# A helical minibinder on a basic face of a virion morphogenesis protein

The surface covered by the binder was largely helical and crowded with arginine and lysine, whose side chains offer both a positive tip and a long aliphatic stem. It belonged to a virion morphogenesis protein from Gammaproteobacteria, and the binder was an acidic chain of 63 residues that met it with two helices.

Target sequence: MKLTVSVSGDLVLRDQLALLRLDGAQRRRYHRLLGKEVARLSRARIKRQQDLNGQPWPGRKNGRRKMMRKIMRPKHLRIDASSEAVTVTWRSRLMGQIARRQQEGIPERMTAKRAERIHGRPDYQADATPAQAKALIQSGFRVYAGKTKGGKVKTRRVSQRWIRENMTLGQAGLVLRLIGDQPSKQSWDIPLPARSFLGLTPDERASVGQEILTKMTDNAQRRRG

Starting binder: NEEIEELREELKYISKELDKVEDILDKLDDDGVITEEQWDALDDIIFAAAWQVSDAQDELEFL

Modelled complex:
Amino acid sequence: MKLTVSVSGDLVLRDQLALLRLDGAQRRRYHRLLGKEVARLSRARIKRQQDLNGQPWPGRKNGRRKMMRKIMRPKHLRIDASSEAVTVTWRSRLMGQIARRQQEGIPERMTAKRAERIHGRPDYQADATPAQAKALIQSGFRVYAGKTKGGKVKTRRVSQRWIRENMTLGQAGLVLRLIGDQPSKQSWDIPLPARSFLGLTPDERASVGQEILTKMTDNAQRRRG
Amino acid sequence: NEEIEELREELKYISKELDKVEDILDKLDDDGVITEEQWDALDDIIFAAAWQVSDAQDELEFL
Repeated sequence: MKLTVSVSGDLVLRDQLALLRLDGAQRRRYHRLLGKEVARLSRARIKRQQDLNGQPWPGRKNGRRKMMRKIMRPKHLRIDASSEAVTVTWRSRLMGQIARRQQEGIPERMTAKRAERIHGRPDYQADATPAQAKALIQSGFRVYAGKTKGGKVKTRRVSQRWIRENMTLGQAGLVLRLIGDQPSKQSWDIPLPARSFLGLTPDERASVGQEILTKMTDNAQRRRG
Repeated sequence: NEEIEELREELKYISKELDKVEDILDKLDDDGVITEEQWDALDDIIFAAAWQVSDAQDELEFL
């Protein structure tokens, strides 16, 4: 399901009464302008990295760039107006689904197959990664270090460097799964905090209808000259 | 009216050219030629231009 906002011109009673005096074409134009204003205000909100309540979005843990910088560009949007309402959404269904997950905080389901498409298949014969080496050390991993005179097996701890130089990615991964007593996962959820942006704040809802009606009146006066 | 249709086509052409300007801007940012702050400032100006063209297109529909 993609993110969609539908807005009717009945935001306040004054606007409802004004709209009743317009013909169908003028009501469609009102709603066209309303949809464009929703998009413009939503873009401004993204630029401020704030939600529909004026609160900052949750911080960007991995990125250095602002979130969703390009999503409100006119070429990506579909603004469909009728005499009764306007709908603001994305031309691409995929882009609309991404927007919905961001706005509502819907966890993203990752699969092993999708991760391979994004990151590539791991080379299991490559050296163990630094992250794997660190995890093994933290788990208490030890290696065989010979036997005592009594025949007891001796073990020793190893450095992260030893792990990276002496174990493959596949070997380290297998040992970590065995220590954790876990099977290889085929899917998992990626947490996604809500970052609302599409819509109108209460203050915007209170004033936007009259601003649009004023714009329509001014333009009609200019056409007549 | 033939002149109104000509104007409609010219506004459409301008809108398409602004899309190309956005693509160039994005490439400059992606390649590190400009900073994110510089990208953001230019993106605001280009967006405003694109929405003015869109406003003109909408006005033309109601002539």

All structures and effects described here came from computational prediction, and none was confirmed by experiment. Each design was made by mutating the best binder so far, called the parent, and was compared with it.

## 1. Positions 44 and 55

The first design put glutamate in place of Asp44 and glycine in place of Asp55, both in the binder's second helix. Asp44 had formed salt bridges with target Arg43 and Lys47, and Asp55 with target Lys36 and Lys215.

The pair was predicted to be neutral, and the parent was kept. Glu44 paired with target Arg43 and Arg69, while Gly55 only grazed Lys36. The salt bridges of Asp55 seemed dispensable, although compensation by Glu44 could not be excluded.

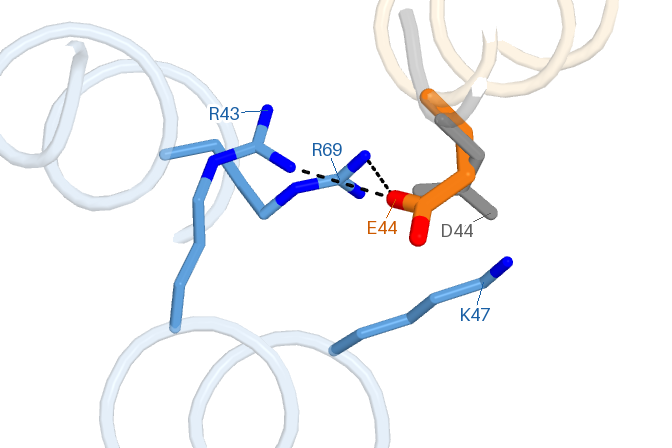
Glutamate in place of Asp44 near target Arg43, Lys47 and Arg69, with the old side chain gray, the new one orange and target residues blue. In every panel, a dashed line is a polar contact in that particular model; the discussion ignores those that don't recur across predictions.

## 2. Positions 58 and 62

Near the end of the second helix, asparagine was placed at Asp58 and histidine at Phe62. Asp58 had paired with target Arg32 and Lys36, and Phe62 had rested against target Arg29.

Predicted binding was weaker, so neither mutation was retained. Asn58 scarcely reached Arg32, His62 found no stable partner, and the binder shifted on the target. Losing both a charge and a nonpolar contact probably loosened this end, but the two effects could not be separated.

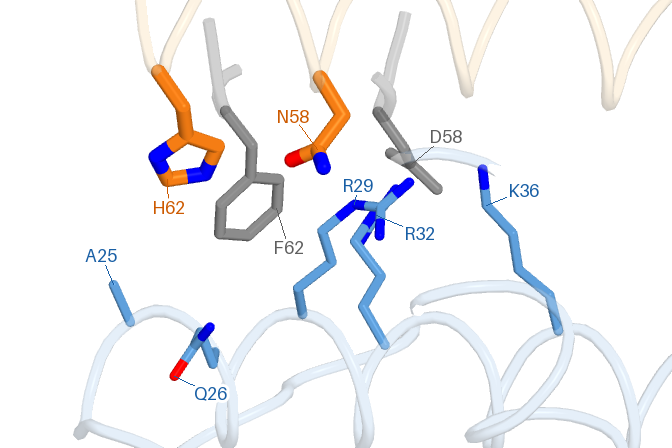
Asparagine in place of Asp58 and histidine in place of Phe62, with target Arg29, Arg32 and Lys36.

## 3. Position 55

This design carried tyrosine in place of Asp55, the partner of target Lys36 and Lys215.

The calculation showed no clear preference, and the parent stood. Tyr55 lay against target Leu33 and Lys36 and hydrogen-bonded to Glu37. These contacts may have offset the lost salt bridges, or the position may simply have contributed little.

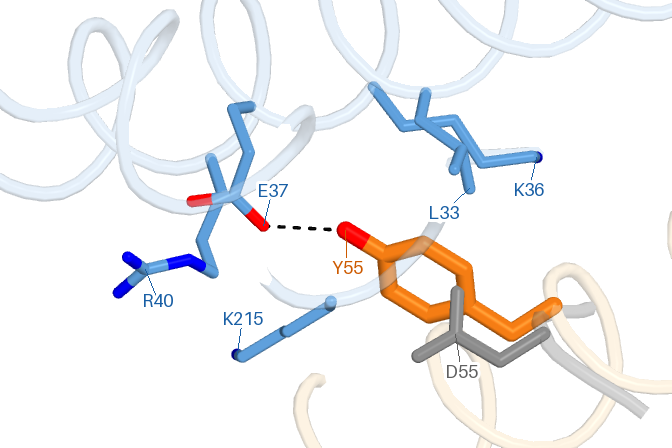
Tyrosine in place of Asp55, with target Leu33, Lys36, Glu37 and Lys215.

## 4. Positions 39 and 62

Tyrosine in place of Trp39 was combined with glutamate in place of Phe62. In the second helix of the parent, Trp39 had packed against target Arg69 and Lys70, and Phe62 against Arg29.

The combination was predicted to destabilize the complex and was dropped. Tyr39 leaned on target Lys66 and hydrogen-bonded to Arg73, while Glu62 stayed against Arg29 and formed a salt bridge with it. The new polar contacts may have been a poor exchange for broad aromatic surfaces, though either mutation could have been responsible.

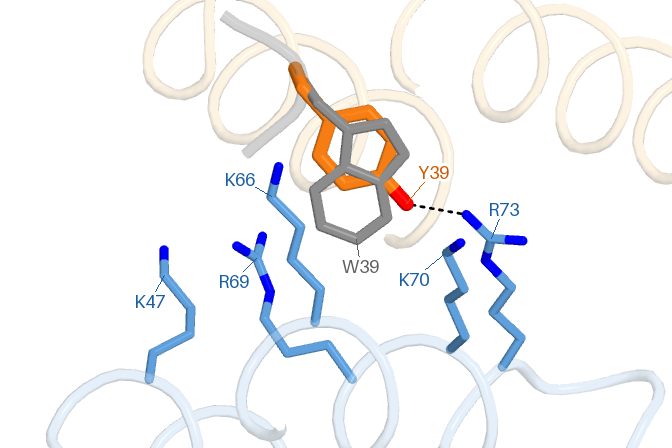
Tyrosine in place of Trp39, with target Lys66, Arg69, Lys70 and Arg73.

## 5. Position 29

In the first helix, threonine was introduced in place of Asp29, which had formed salt bridges with target Arg65 and Arg69.

Predicted binding was essentially unchanged, leaving the parent as it was. Thr29 merely brushed target Lys66, but the binder's Asp30 now paired with that lysine and its Asp40 with Arg65. Nearby carboxylates apparently made up for the missing one.

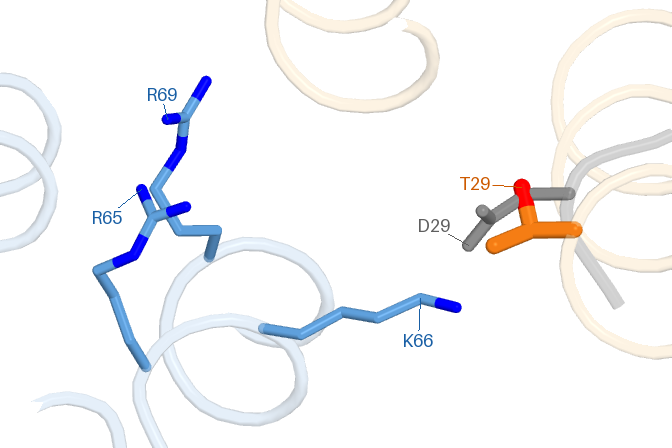
Threonine in place of Asp29, with target Arg65, Lys66 and Arg69.

## 6. Positions 26 and 47

Asparagine was put in place of both Asp26, in the first helix, and Phe47, in the second. Asp26 had paired with target Lys70 and Arg73, and Phe47 had lain against target Arg43 and Pro74.

There was neither a predicted gain nor a predicted loss, and the design was set aside. Asn26 stayed against Lys70 with a backbone hydrogen bond, and Asn47 touched Arg43 but not Pro74. The binder's Asp23 took up a salt bridge with Arg73, which may have cushioned the change.

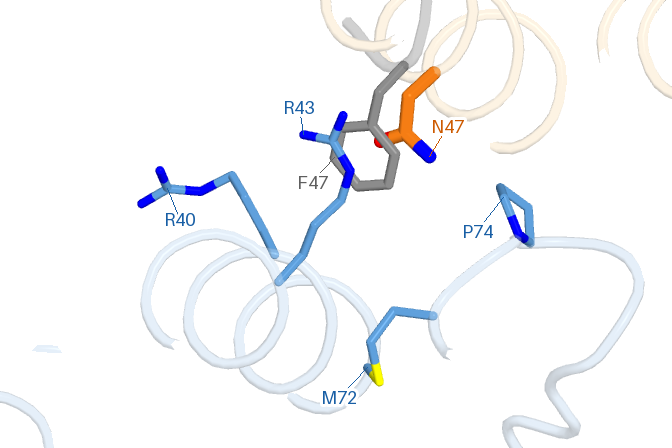
Asparagine in place of Phe47, with target Arg43 and Pro74.

## 7. Positions 22 and 26

Two acids of the first helix exchanged lengths, with aspartate in place of Glu22 and glutamate in place of Asp26. Glu22 had packed against target Arg73 and paired with Lys75, while Asp26 had paired with Lys70 and Arg73.

The exchange was predicted to be neutral and was not carried forward. Both new residues formed salt bridges with Arg73, and the binder's Asp43 lost its own. Charge pairs seemed to have been redistributed without net benefit.

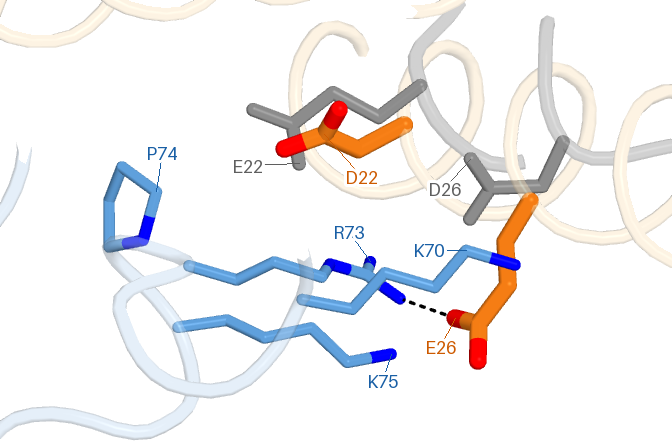
Aspartate in place of Glu22 and glutamate in place of Asp26, with target Lys70, Arg73 and Lys75.

## 8. Positions 47 and 55

Here tyrosine stood in place of Phe47 and asparagine in place of Asp55. The phenylalanine had contacted target Arg43 and Pro74, and the aspartate Lys36 and Lys215.

The calculation favored this design, which became the parent. Tyr47 kept the old ring's contacts and also reached target Arg73, while Asn55 hydrogen-bonded to Lys36. Salt bridges also rearranged around target Arg65 and Lys66. A ring with a polar tip plausibly suited a site flanked by arginines, but neither mutation was tested alone, so the credit belonged to the pair.

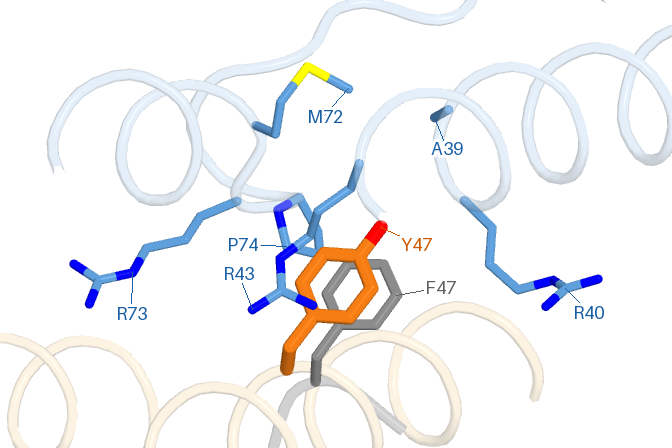
Tyrosine in place of Phe47, with target Arg43, Arg73 and Pro74.

## 9. Position 43

Glutamate was put in place of the binder's Asp43. In the new parent, this second-helix residue had formed salt bridges with the target's Arg43, Arg69 and Arg73.

The mutation was predicted to stabilize the complex and was adopted, joining Tyr47 and Asn55. Glu43 kept the same partners. Nearby, the binder's Glu36 gained packing against target Arg65, and its Asp40 a backbone hydrogen bond with Arg69. The extra methylene may have let the carboxylate sit more comfortably among the arginines.

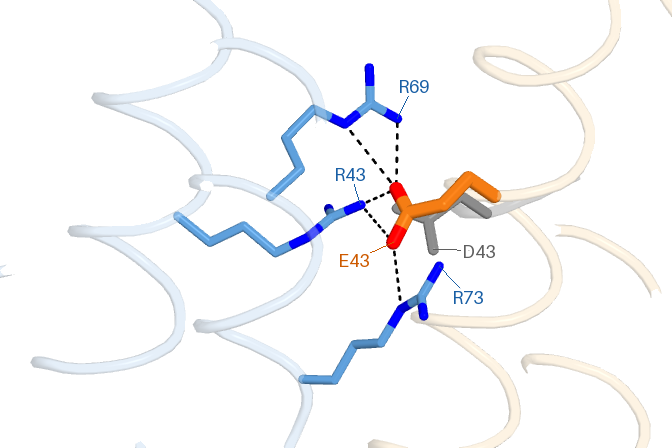
Glutamate in place of binder Asp43, with target Arg43, Arg69 and Arg73.

## 10. Position 22

Aspartate in place of Glu22 was next tried alone. The glutamate had lain against target Arg73 while forming a salt bridge with Lys75.

The result was a predicted loss, and Glu22 was retained. Asp22 paired with Arg73 instead of Lys75, and the contacts just gained by the binder's Glu36 and Asp40 disappeared. Shorter reach may have mattered in this parent, although the mutation had been tolerated alongside Glu26 in design 7.

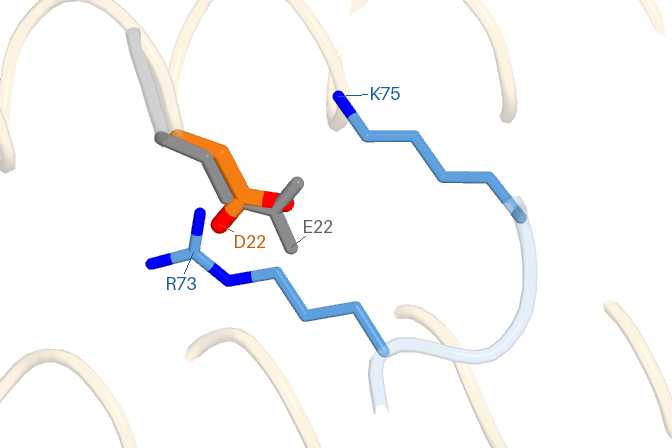
Aspartate in place of Glu22, with target Arg73 and Lys75.

## 11. Positions 8 and 22

Lysine in place of Arg8 accompanied aspartate in place of Glu22, both in the first helix. Arg8 had made no lasting contact with the target, whereas Glu22 had touched Arg73 and Lys75.

This design was disfavored by the calculation and discarded. Lys8 also stayed clear of the target, and Asp22 behaved as in design 10, which was probably enough to explain the result.

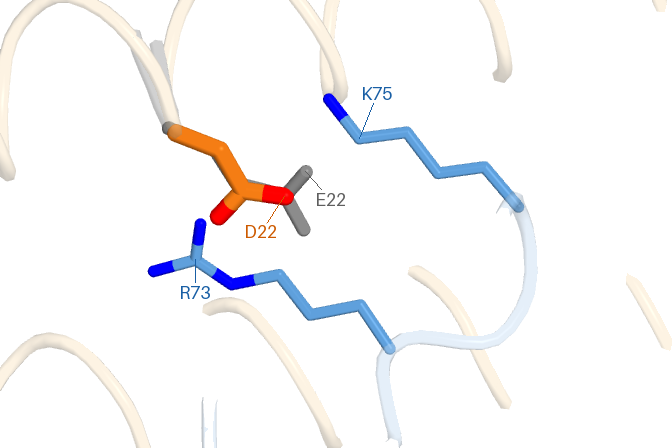
Aspartate in place of Glu22, beside target Arg73 and Lys75.

## 12. Position 43

Arginine was introduced in place of the binder's Glu43, whose carboxylate had paired with target Arg43, Arg69 and Arg73.

The mutation was predicted to be strongly deleterious and was rejected. The new arginine hydrogen-bonded to the backbone of target Arg69, but its charge lay close to target Arg43, and the binder moved to a different position. Repulsion within the arginine cluster, added to the loss of the salt bridges, was the likely cause.

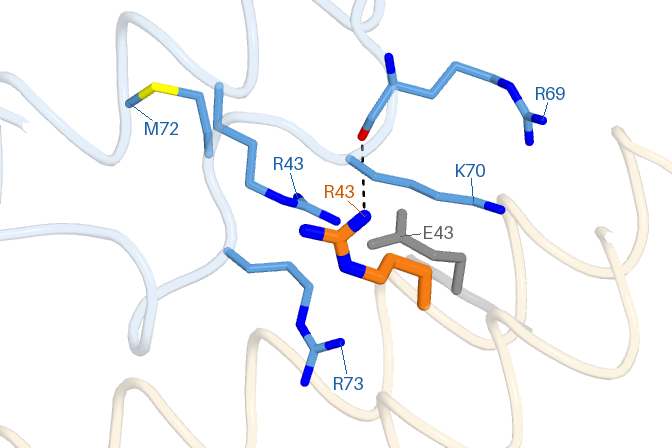
Arginine in place of binder Glu43, with target Arg43, Arg69 and Arg73.

## 13. Positions 22 and 46

This design joined aspartate in place of Glu22 with leucine in place of Ile46, in the second helix. Glu22 had contacted target Arg73 and Lys75, while Ile46 had no consistent target partner.

Binding was predicted to be weaker, and the parent remained. Leu46 likewise made no lasting contact, Asp22 touched Arg73 without a salt bridge, and the binder's Glu43 lost its pairing with target Arg69. Given design 10, Asp22 was the likelier cause.

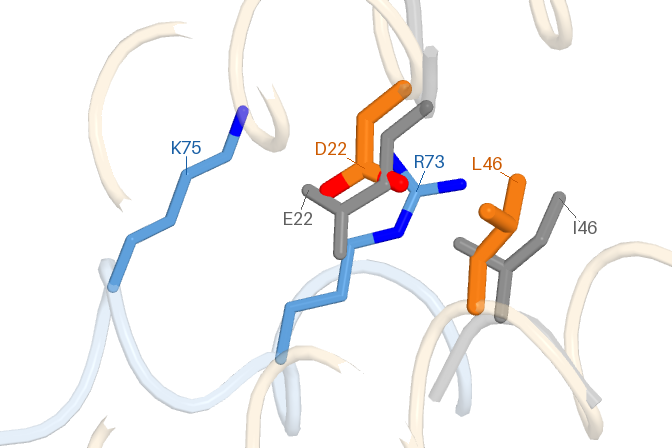
Aspartate in place of Glu22 and leucine in place of Ile46, with target Arg73 and Lys75.

## 14. Positions 22 and 52

Aspartate in place of Glu22 was combined with glycine in place of Gln52. Glu22 had engaged target Arg73 and Lys75, and Gln52, in the second helix, had not held any target contact.

The pair was predicted to destabilize the complex and was not kept. Gly52 remained out of contact. Asp22 paired with both Arg73 and Lys75, so its reach alone did not explain the outcome. The binder's Asp23 lost its salt bridge with Lys75, however, and Glu36 and Asp40 lost the same contacts as in design 10. Glycine's low helix propensity may also have contributed.

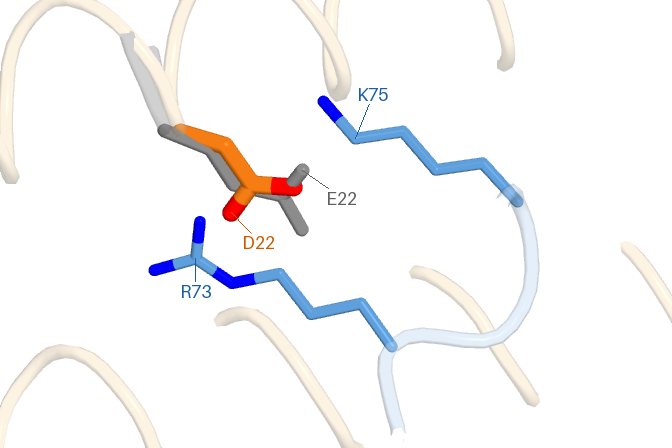
Aspartate in place of Glu22, shown with target Arg73 and Lys75.

## 15. Position 19

Asparagine was put in place of Asp19, a first-helix residue that had rested against target Lys75 without forming a salt bridge.

The predicted effect was neutral, and the parent was kept. Asn19 packed in the same way, suggesting that the charge there mattered little.

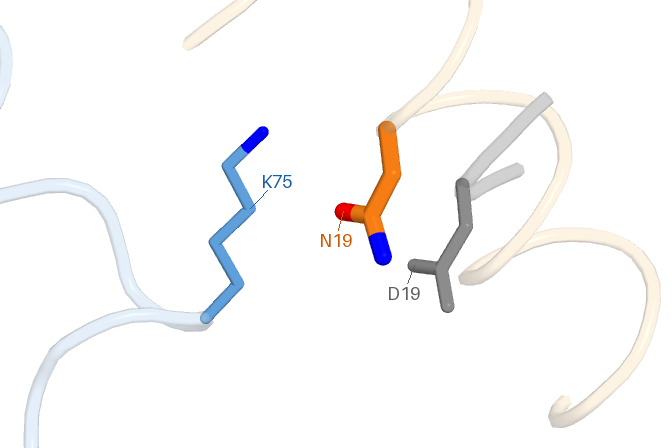
Asparagine in place of Asp19, with target Lys75.

## What the target asked of a binder

Design 9 was the best overall. It carried Glu43, Tyr47 and Asn55, its interface was modelled with confidence, and its predicted binding was stronger than that of the starting binder.

Final binder: NEEIEELREELKYISKELDKVEDILDKLDDDGVITEEQWDALEDIIYAAAWQVSNAQDELEFL

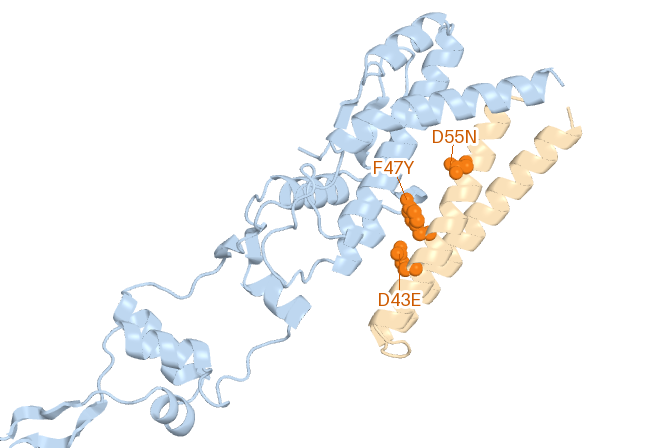
The whole final complex, with the target pale blue, the binder pale orange and the side chains that differ from the start as orange spheres.

The predictions favored an acidic face interspersed with aromatic rings. The clearest preference was at binder position 43, amid target Arg43, Arg69 and Arg73, where glutamate was favored over aspartate and arginine was strongly disfavored. Tyr47, against target Arg43, Arg73 and Pro74, was favored together with Asn55. In the first helix, Glu22 was preferred to aspartate once those residues were in place.

The binder's Trp39, Asp58 and Phe62 appeared worth keeping, although each was changed only as part of a pair. Its Trp51, packed against target Lys36, Ala39, Arg40 and Pro74, and its acids at 23, 36, 40 and 59 also carried the modelled interface but were never varied. Positions 19, 29 and 55 tolerated uncharged residues.

The calculations thus argued against a positive charge facing the arginine cluster, against shortening Glu22 in the final binder, and against giving up aromatic packing merely to add polar contacts.